Engineer: The site on ATP synthase subunit delta from Pseudomonadota mixes greasy leucines with small glycines and alanines and several arginines. How does a 64-residue minibinder cover the nonpolar surface while accommodating those positive charges?

The target sequence is: MAEKATIARPYARAAFEHARQHGSFDRWSQVLASASTVVGDGRVAKLLTNPKVKSSDLVGLIADVAGDALDEHSRNFLAMLADNRRLGLLPEIAAMFETLRAEIENVADVHVTSAVQLDDSQRQRLAGALRKRLDREVRLHCAVDPSLIGGAVVRSGDFVIDGSLKARLERLASAMVH

The starting binder is: GLSPEERERKRRIERRKQIIKLLLRIASDSDATFKLLIAFIEKDPDGDMDDDDLYFVLRRILAQ

Predicted structure:
């Protein structure tokens, strides 16, 4: 039974949501990596259960290792864990945070509007081509618009490829008139 | 007869006519249309495939 994962999950989610909302993934990753390293040290691990060791001293040690990455929000986060006697969960919290970060930063949401519905093989090949071009994993969101005549319009953030036959034919027809 | 400028203009117009014909043929072939989409993604990194590149790609797809 993964009791640590259950208890750690709300903390990992909270750190992740804060990092996503404020664009601070790098800072949080450094703080949590520093914390995981400190807490994972065999000598420090023994101190976590010692009643004579103040939690504030352990937070201070983590803060020293994290250096400039530590800010008001991550300091408060560590203090909250310390107050709840949960500093020992930091390796699990860090691991979950990095999993969540990898899913968001390594996956592009790509919207594909095609003239004809794409089958599974076509979607897999399209995702492969886009993965190479975008240098990251992709998640396709497919829709159909027959007015494109053929092909598709592909959009992800500011990235747009209009690979529709409609657009190309209109462009060529305009060039022939002018 | 034609100047170098006039010959180049005539070549561009003829090439565009050829491309339009190929695109209309592609439009009726679902597999060819998908292959063209992949070519746009793979060969057009800046979204700027000129007429000669497009013509070459279309000929290759239709030859298959």
């Amino acid at each position: 039974m993964a009791e640590k994962a259950t208890i750690a999950r709300p903390y990992a989610r909270a750190a992740f949501e804060h990092a996503r909302q404020h664009g601070s993934f790098d800072r949080w990753s450094q703080v949590l990596a520093s914390a995981s390293t400190v807490v994972g040290d065999g000598r420090v691990a023994k101190l976590l259960t010692n009643p004579k060791v103040k939690s504030s001293d352990l937070v201070g040690l983590i803060a020293d290792v994290a250096g400039d990455a530590l800010d008001e929000h991550s300091r408060n986060f560590l203090a909250m864990l310390a107050d709840n006697r949960r500093l020992g969960l930091l390796p699990e919290i860090a691991a979950m945070f990095e999993t969540l970060r990898a899913e968001i930063e390594n996956v592009a949401d790509v919207h594909v509007t095609s003239a004809v519905q794409l089958d599974d093989s076509q979607r897999q090949r399209l995702a492969g081509a886009l993965r190479k071009r975008l240098d990251r994993e992709v998640r396709l969101h497919c829709a159909v618009d027959p007015s494109l005549i053929g092909g598709a319009v592909v959009r992800s953030g500011d990235f747009v490829i209009d690979g529709s036959l409609k657009a190309r034919l209109e462009r060529l027809a305009s060039a022939m008139v002018h | 007869g034609l100047s170098p400028e006039e010959r180049e203009r005539k070549r561009r117009i003829e090439r565009r006519k050829q491309i339009i014909k190929l695109l209309l043929r592609i439009a009726s072939d679902s597999d060819a249309t998908f292959k063209l989409l992949i070519a746009f993604i793979e060969k057009d990194p800046d979204g700027d495939m000129d007429d000669d590149d497009l013509y070459f790609v279309l000929r290759r797809i239709l030859a298959q």

Analyst: All structures and binding effects here are computed estimates, with no experimental test behind them. Binder residues run up to 64, so any higher number belongs to the target. At the start, the binder's first helix lies against the target helix bearing Leu169, Leu172 and Met176. Its second helix spans the target's Leu126 helix and neighboring strands and loops, while the third reaches Arg168.

Engineer: What does the first trial, Asp31Asn, do?

Analyst: It outperforms the starting design in silico and becomes the running best. Asp31, in the second helix, has no persistent target contact, and Asn31 only grazes the target's Gln122. The mutation removes a negative charge while preserving size, but so faint a contact leaves the gain largely unexplained.

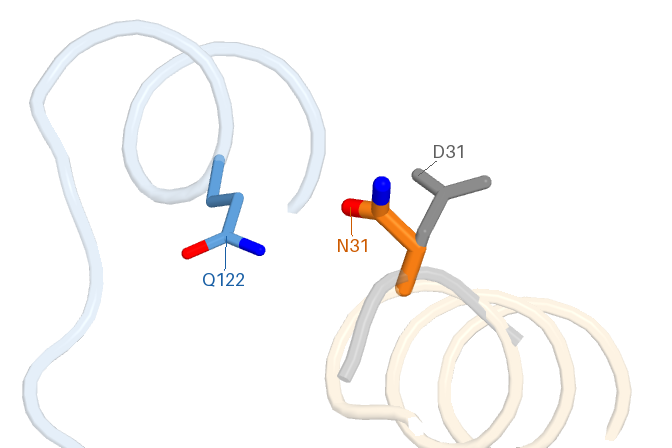
Asp31Asn beside the target's Gln122, with the old side chain gray, the new one orange and target residues blue. The close-ups each come from a single predicted structure, whose polar contacts are dashed; the text goes by what most predictions agree on, which may be fewer bonds.

Engineer: With Asn31 in place, how does Phe40Val fare?

Analyst: It ties with the running best in silico and is not kept. Phe40, in the second helix, rests against the target's Gly163 and Arg168 and has a backbone hydrogen bond to Arg133. The smaller valine merely brushes Arg133, Ile161 and Arg168. Binder Arg16 gains a hydrogen bond to the backbone of Ala175, which might offset the lost packing.

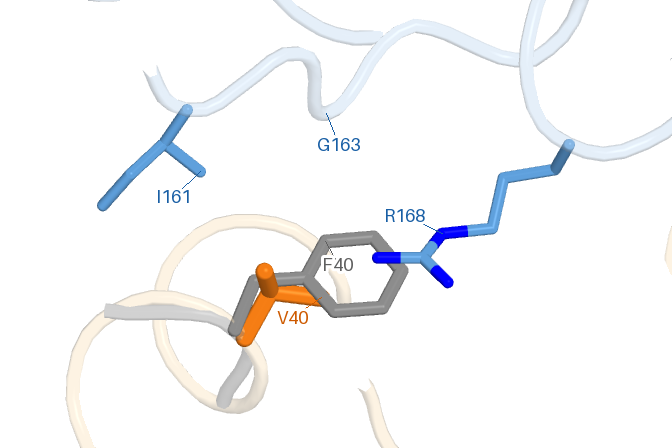
Phe40Val with the target's Ile161, Gly163 and Arg168.

Engineer: What about Ala27Leu+Ile38Arg+Ile41Val?

Analyst: The combination underperforms badly in silico, and no reliable bound arrangement emerges. In the running best, Ala27 of the first helix just reaches the target's Ile149 and Leu165. In the second helix, Ile38 lies against Arg125 and Leu126, and Ile41 against Ala129, Leu130, Arg133 and Ile161. Leucine could crowd position 27, and Arg38 could repel Arg125, but this trial cannot separate the causes.

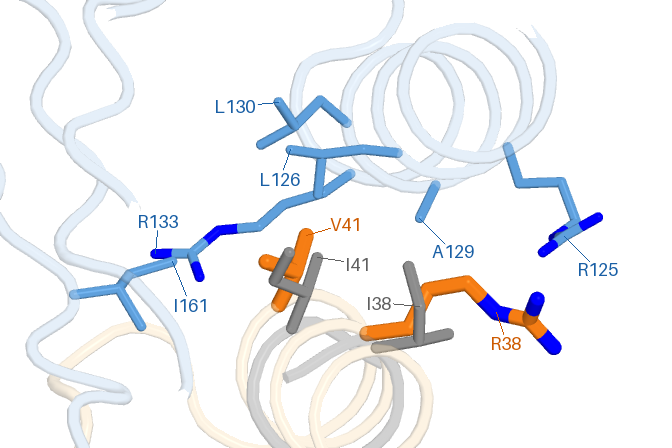
Ile41Val and Ile38Arg with the target's Arg125, Leu126, Ala129, Leu130, Arg133 and Ile161.

Engineer: And Ile41Val on its own?

Analyst: This variant outperforms the running best in silico and replaces it. Valine gives up packing against the target's Arg133 but keeps the backbone hydrogen bond to it, along with Ala129, Leu130 and Ile161. Binder Leu37 now reaches Leu126, and Lys43 gains a backbone hydrogen bond to Arg133. Trimming a carbon may let the helix settle more comfortably. The result also points to the other two mutations as the trouble in the previous trial.

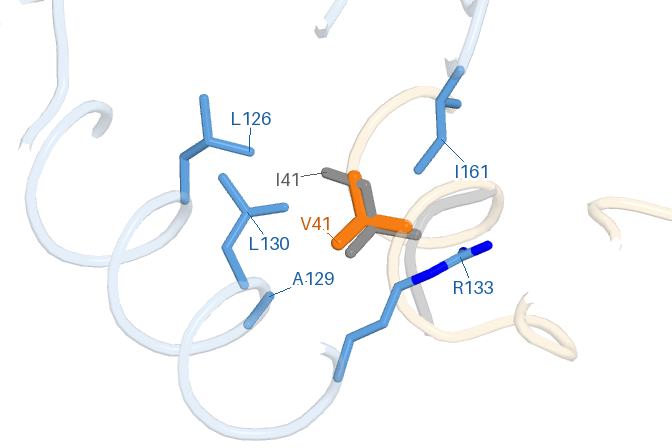
Ile41Val among the target's Leu126, Ala129, Leu130, Arg133 and Ile161.

Engineer: What happens with Lys35Asp?

Analyst: In silico it comes out about level, so Lys35 stays. That second-helix lysine has no lasting target contact, whereas aspartate forms a salt bridge with the target's Arg125. Binder Asp48 also pairs with Arg171, while Ile13 loses Met176. Exposed ion pairs often yield little because water already solvates both partners, which may apply here.

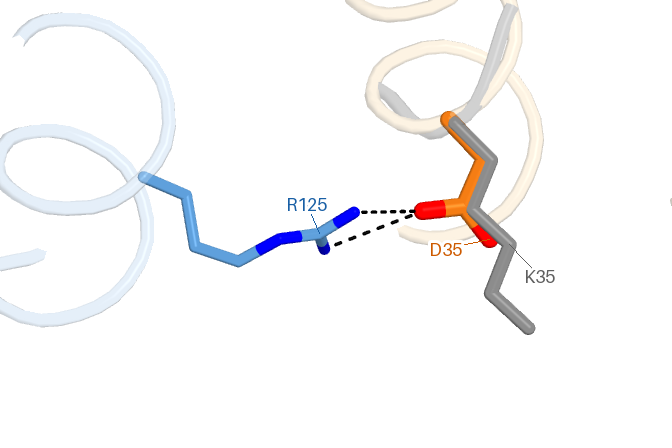
Lys35Asp next to the target's Arg125.

Engineer: How does Thr33Val compare?

Analyst: It underperforms in silico and is dropped. Thr33, in the second helix, sits against the target's Gly150 and Leu165, and valine retains only Leu165. The side chains are similar in shape, but valine has a methyl in place of the hydroxyl. The exposed backbone of a glycine-rich loop plausibly prefers the polar neighbor.

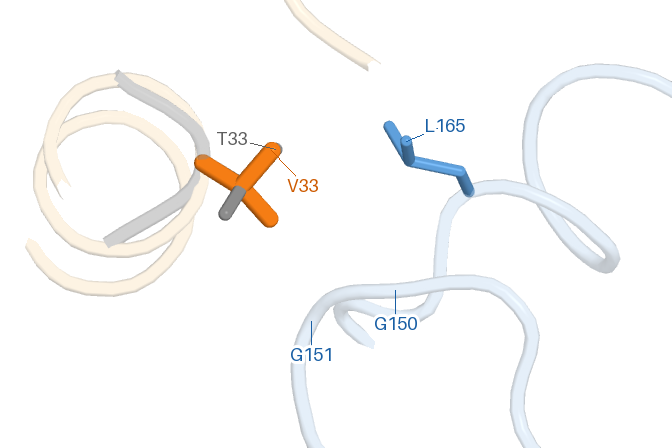
Thr33Val with the target's Gly150, Gly151 and Leu165.

Engineer: What comes of Lys35Asp+Asp51Pro?

Analyst: The pair underperforms the running best in silico, so neither is kept. Asp35 again bridges to the target's Arg125, while position 51, in the third helix, loses its light touch on Leu172. Binder Gly47 gains a backbone hydrogen bond to Arg168, but Ile13 loses Met176, Ile38 loses Arg125, and Lys43 loses its bond to Arg133. Since Lys35Asp alone is neutral, suspicion falls on proline, which restricts the backbone and removes a negative charge.

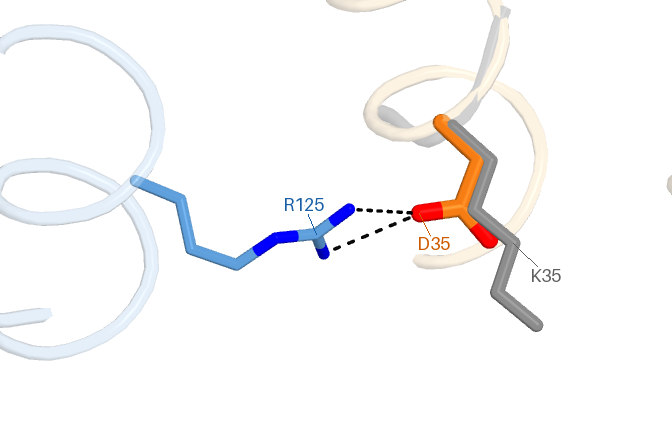
Lys35Asp and the target's Arg125 in the variant that also carries Asp51Pro.

Engineer: What is the result for Leu23Phe?

Analyst: It underperforms by a wide margin in silico. Leu23, in the first helix, nestles against the target's Arg168 and Leu169, and phenylalanine adds Leu165 and Leu172. However, binder Thr33 loses Gly150 and Leu165, and Ile13 loses Met176. The ring may prop the proteins apart, gaining local contact at the expense of the overall fit. Leucine stays.

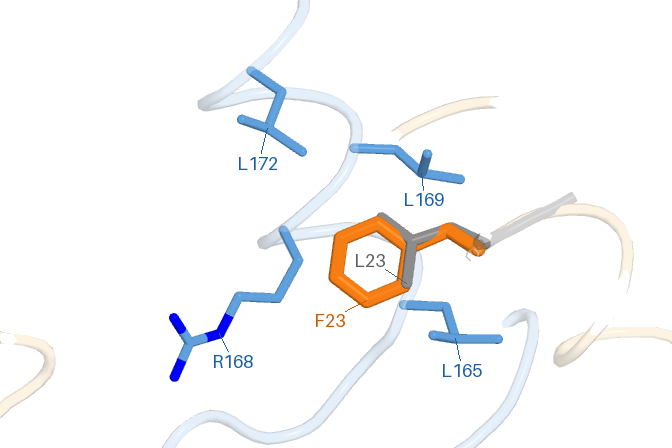
Leu23Phe against the target's Leu165, Arg168, Leu169 and Leu172.

Engineer: And Phe40Leu?

Analyst: Leucine underperforms phenylalanine in silico and is set aside. It keeps the target's Arg168 but loses Gly163 and the backbone bond to Arg133. Binder Leu37 picks up Val154, while Thr33 loses Gly150 and Ile13 loses Met176. A flat ring may suit this surface better, although the contacts do not explain why the smaller valine breaks even on an earlier background.

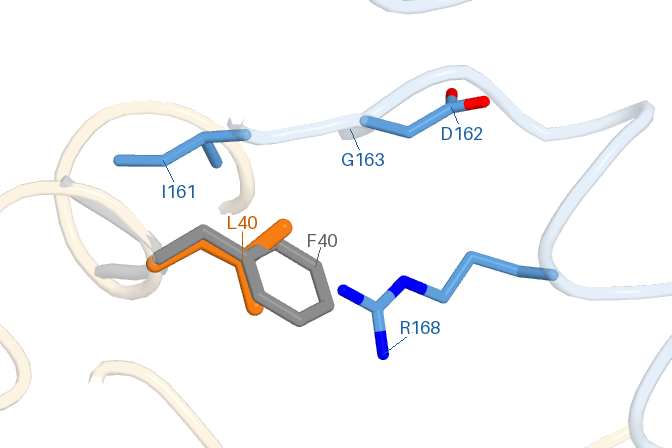
Phe40Leu with the target's Ile161, Asp162, Gly163 and Arg168.

Engineer: How does Glu14Leu+Leu37Ala do?

Analyst: Together they outperform the running best in silico, and both carry forward. Position 14, in the first helix, has no stable target contact either way. In the second helix, Leu37 touches the target's Leu126 and Ala152, whereas alanine lies against Gly151 and Ala152. Binder Thr33 gains a hydrogen bond to the Gly151 backbone, and Leu23 reaches Leu165. A closer approach allowed by alanine is plausible, but neither mutation is tested alone.

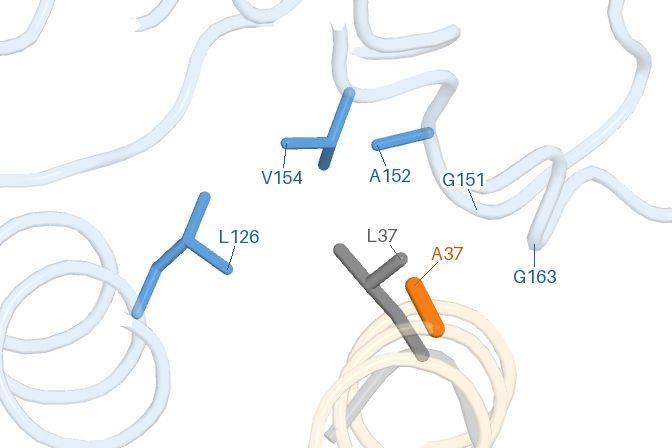
Leu37Ala with the target's Leu126, Gly151, Ala152, Val154 and Gly163.

Engineer: What does Phe40Leu do on this new background?

Analyst: Here it underperforms severely in silico, and Phe40 stays. The ring covers the target's Gly163 and Arg168, but with leucine the complex cannot be placed with confidence. Perhaps the ring matters more once position 37, a helical turn away, is small. The same mutation can cost different amounts in different surroundings.

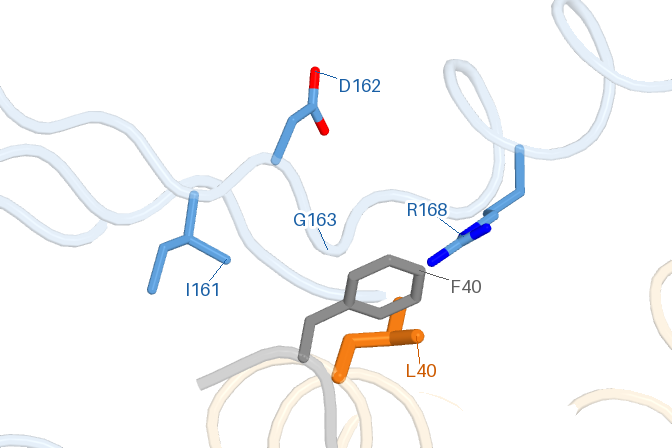
Phe40Leu on the Ala37 background, with the target's Ile161, Asp162, Gly163 and Arg168.

Engineer: What about Ile26Met+Phe40Tyr+Asp44Arg?

Analyst: This set outperforms in silico and becomes the running best. Met26, in the first helix, meets the target's Leu165 as isoleucine does. Tyr40 preserves the ring's packing on Gly163 and Arg168 and adds a hydrogen bond to Arg168. In the binder's loop, Asp44 only skims Arg133, whereas Arg44 lies against it despite their like charges. Binder Asp46 gains a salt bridge to Arg133, possibly easing that repulsion, and Met49 gains a backbone hydrogen bond to Arg171, while Lys43 loses its bond to Arg133. No single mutation can be credited.

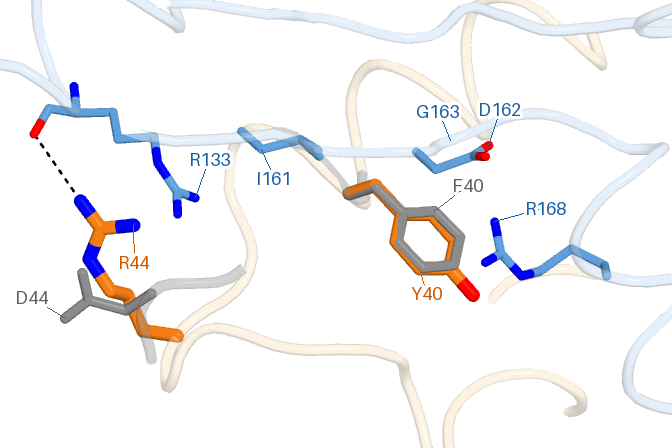
Phe40Tyr and Asp44Arg with the target's Arg133, Ile161, Asp162, Gly163 and Arg168.

Engineer: How does Phe34Ser turn out?

Analyst: It heavily underperforms in silico and is discarded. Phe34, in the second helix, fits among the target's Leu118, Gln122, Arg125 and Leu126. With serine there is no dependable model of the complex. A small polar side chain presumably leaves this largely greasy recess unfilled.

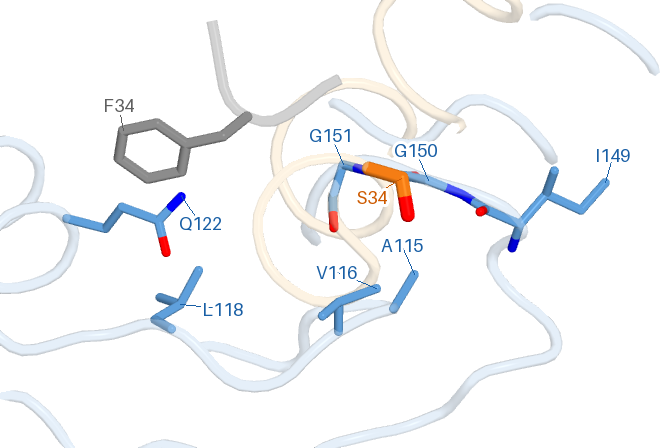
Phe34Ser laid onto the earlier design's pose, with the target's Ala115, Val116, Leu118, Gln122, Ile149, Gly150 and Gly151.

Engineer: And Leu23Trp+Ala37Tyr+Arg44Met?

Analyst: In silico the trio underperforms drastically, with no convincing docked structure, and none is retained. The mutations disturb Leu23 against the target's Leu165, Arg168 and Leu169, Ala37 against Gly151 and Ala152, and Arg44 beside Arg133. Large rings at 23 and 37 probably crowd the interface, consistent with Leu23Phe, but individual blame cannot be assigned.

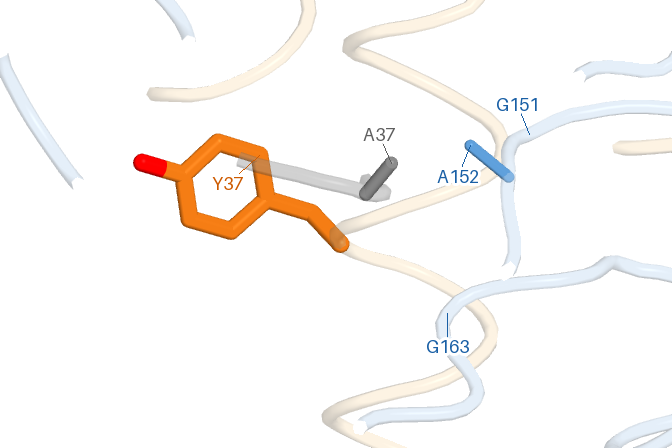
Ala37Tyr laid onto the earlier design's pose, with the target's Gly151, Ala152 and Gly163.

Engineer: What does Tyr40Gln give?

Analyst: Glutamine underperforms tyrosine by a long way in silico, so Tyr40 remains. Tyrosine both covers the target's Gly163 and Arg168 and hydrogen-bonds to the arginine, while the glutamine variant has no trustworthy binding geometry. Glutamine can also form hydrogen bonds, so the missing ring looks like the important loss on this background.

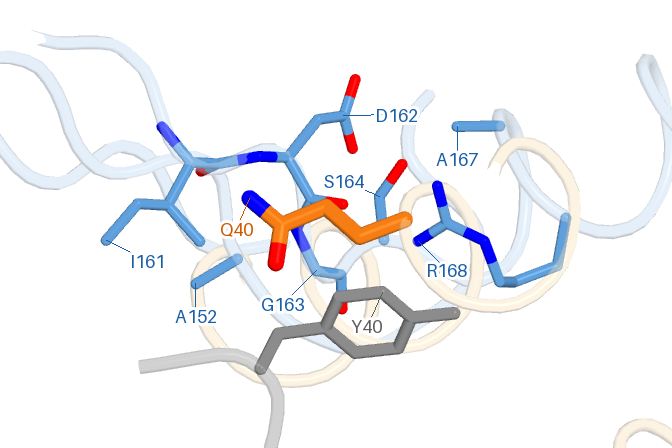
Tyr40Gln laid onto the earlier design's pose, with the target's Ala152, Ile161, Asp162, Gly163, Ser164, Ala167 and Arg168.

Engineer: How does Phe34Tyr fare?

Analyst: It underperforms sharply in silico and is not adopted. Tyrosine keeps the target's Leu118, Gln122 and Arg125 and hydrogen-bonds to Arg125, but loses Leu126, and the binder shifts. Binder Ile20 gains Leu169, Thr33 packs against Gly151 and Ser30 bonds to Gln122, yet Arg16 loses Ala175 and Met176, and Ile19 loses Leu172. The hydroxyl seems to pull the ring from its nonpolar seat, disturbing even the first helix.

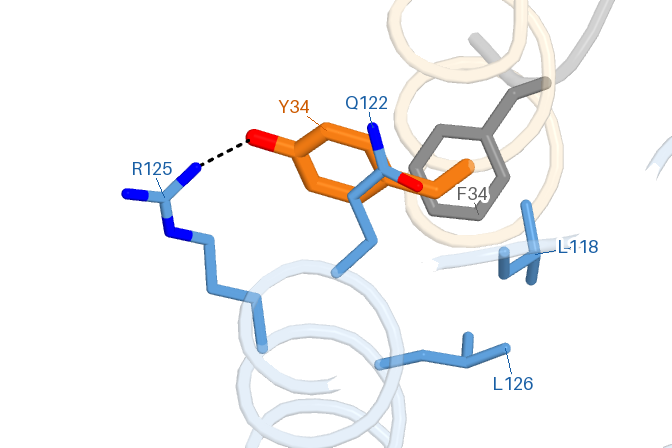
Phe34Tyr with the target's Leu118, Gln122, Arg125 and Leu126.

Engineer: What about Ala27Tyr?

Analyst: This mutation strongly underperforms in silico, so alanine stays. Ala27 makes only glancing contact with the target's Ile149 and Leu165, and the tyrosine variant finds no credible bound position. Light contact evidently need not mean spare room. Crowding would also fit the earlier trial containing Ala27Leu.

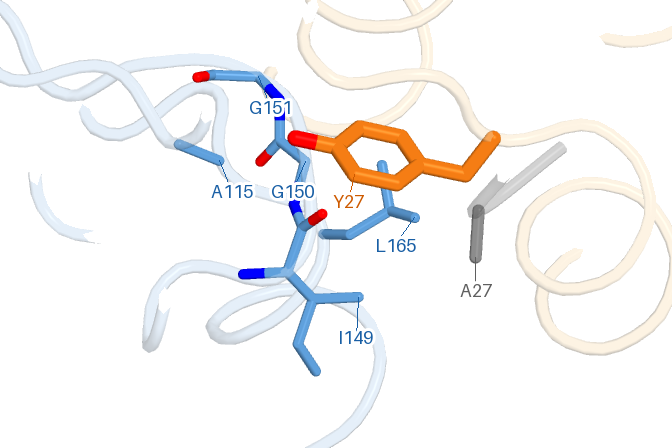
Ala27Tyr laid onto the earlier design's pose, with the target's Ala115, Ile149, Gly150, Gly151 and Leu165.

Engineer: Which design comes out best overall?

Analyst: It is Glu14Leu+Ile26Met+Asp31Asn+Leu37Ala+Phe40Tyr+Ile41Val+Asp44Arg, which far outperforms the starting design in silico and has a confidently predicted interface.

Its sequence is: GLSPEERERKRRILRRKQIIKLLLRMASDSNATFKLAIAYVEKRPDGDMDDDDLYFVLRRILAQ

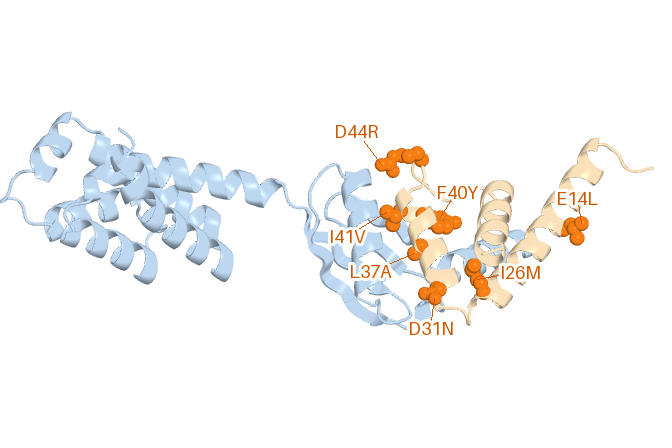
The whole final complex, with the target pale blue, the binder pale orange and side chains that differ from the start shown as orange spheres.

Engineer: So what does this target want from a binder?

Analyst: The predictions favor a close, mostly nonpolar fit. On the first helix, binder Arg16, Lys17, Ile19, Ile20, Leu23, Leu24 and Met26 cover the target's helical face from Leu165 to Met176, with leucine preferred over a ring at 23. On the second, they favor phenylalanine at 34 against Leu118 and Leu126, valine at 41 against Ala129 and Leu130, and an aromatic at 40 over Gly163 and Arg168, tyrosine in the best design. Ile38 adds packing on Arg125 and Leu126.

Near the target's glycine-rich loop, they favor polar threonine at 33 and alanine at 27 and 37, though the evidence at 37 comes only from combinations. At the rim, binder Asp46 pairs with Arg133, Asp48 with Arg168 and Arg171, and Asp51 with Arg171, but an added salt bridge does not guarantee a predicted gain.

The models argue against extra bulk at 23, 27 and probably 37, polar replacements at 34, valine at 33, removing the ring at 40 once 37 is small, and probably proline at 51. They favor preserving the fit of both helices over adding a local contact that displaces either one.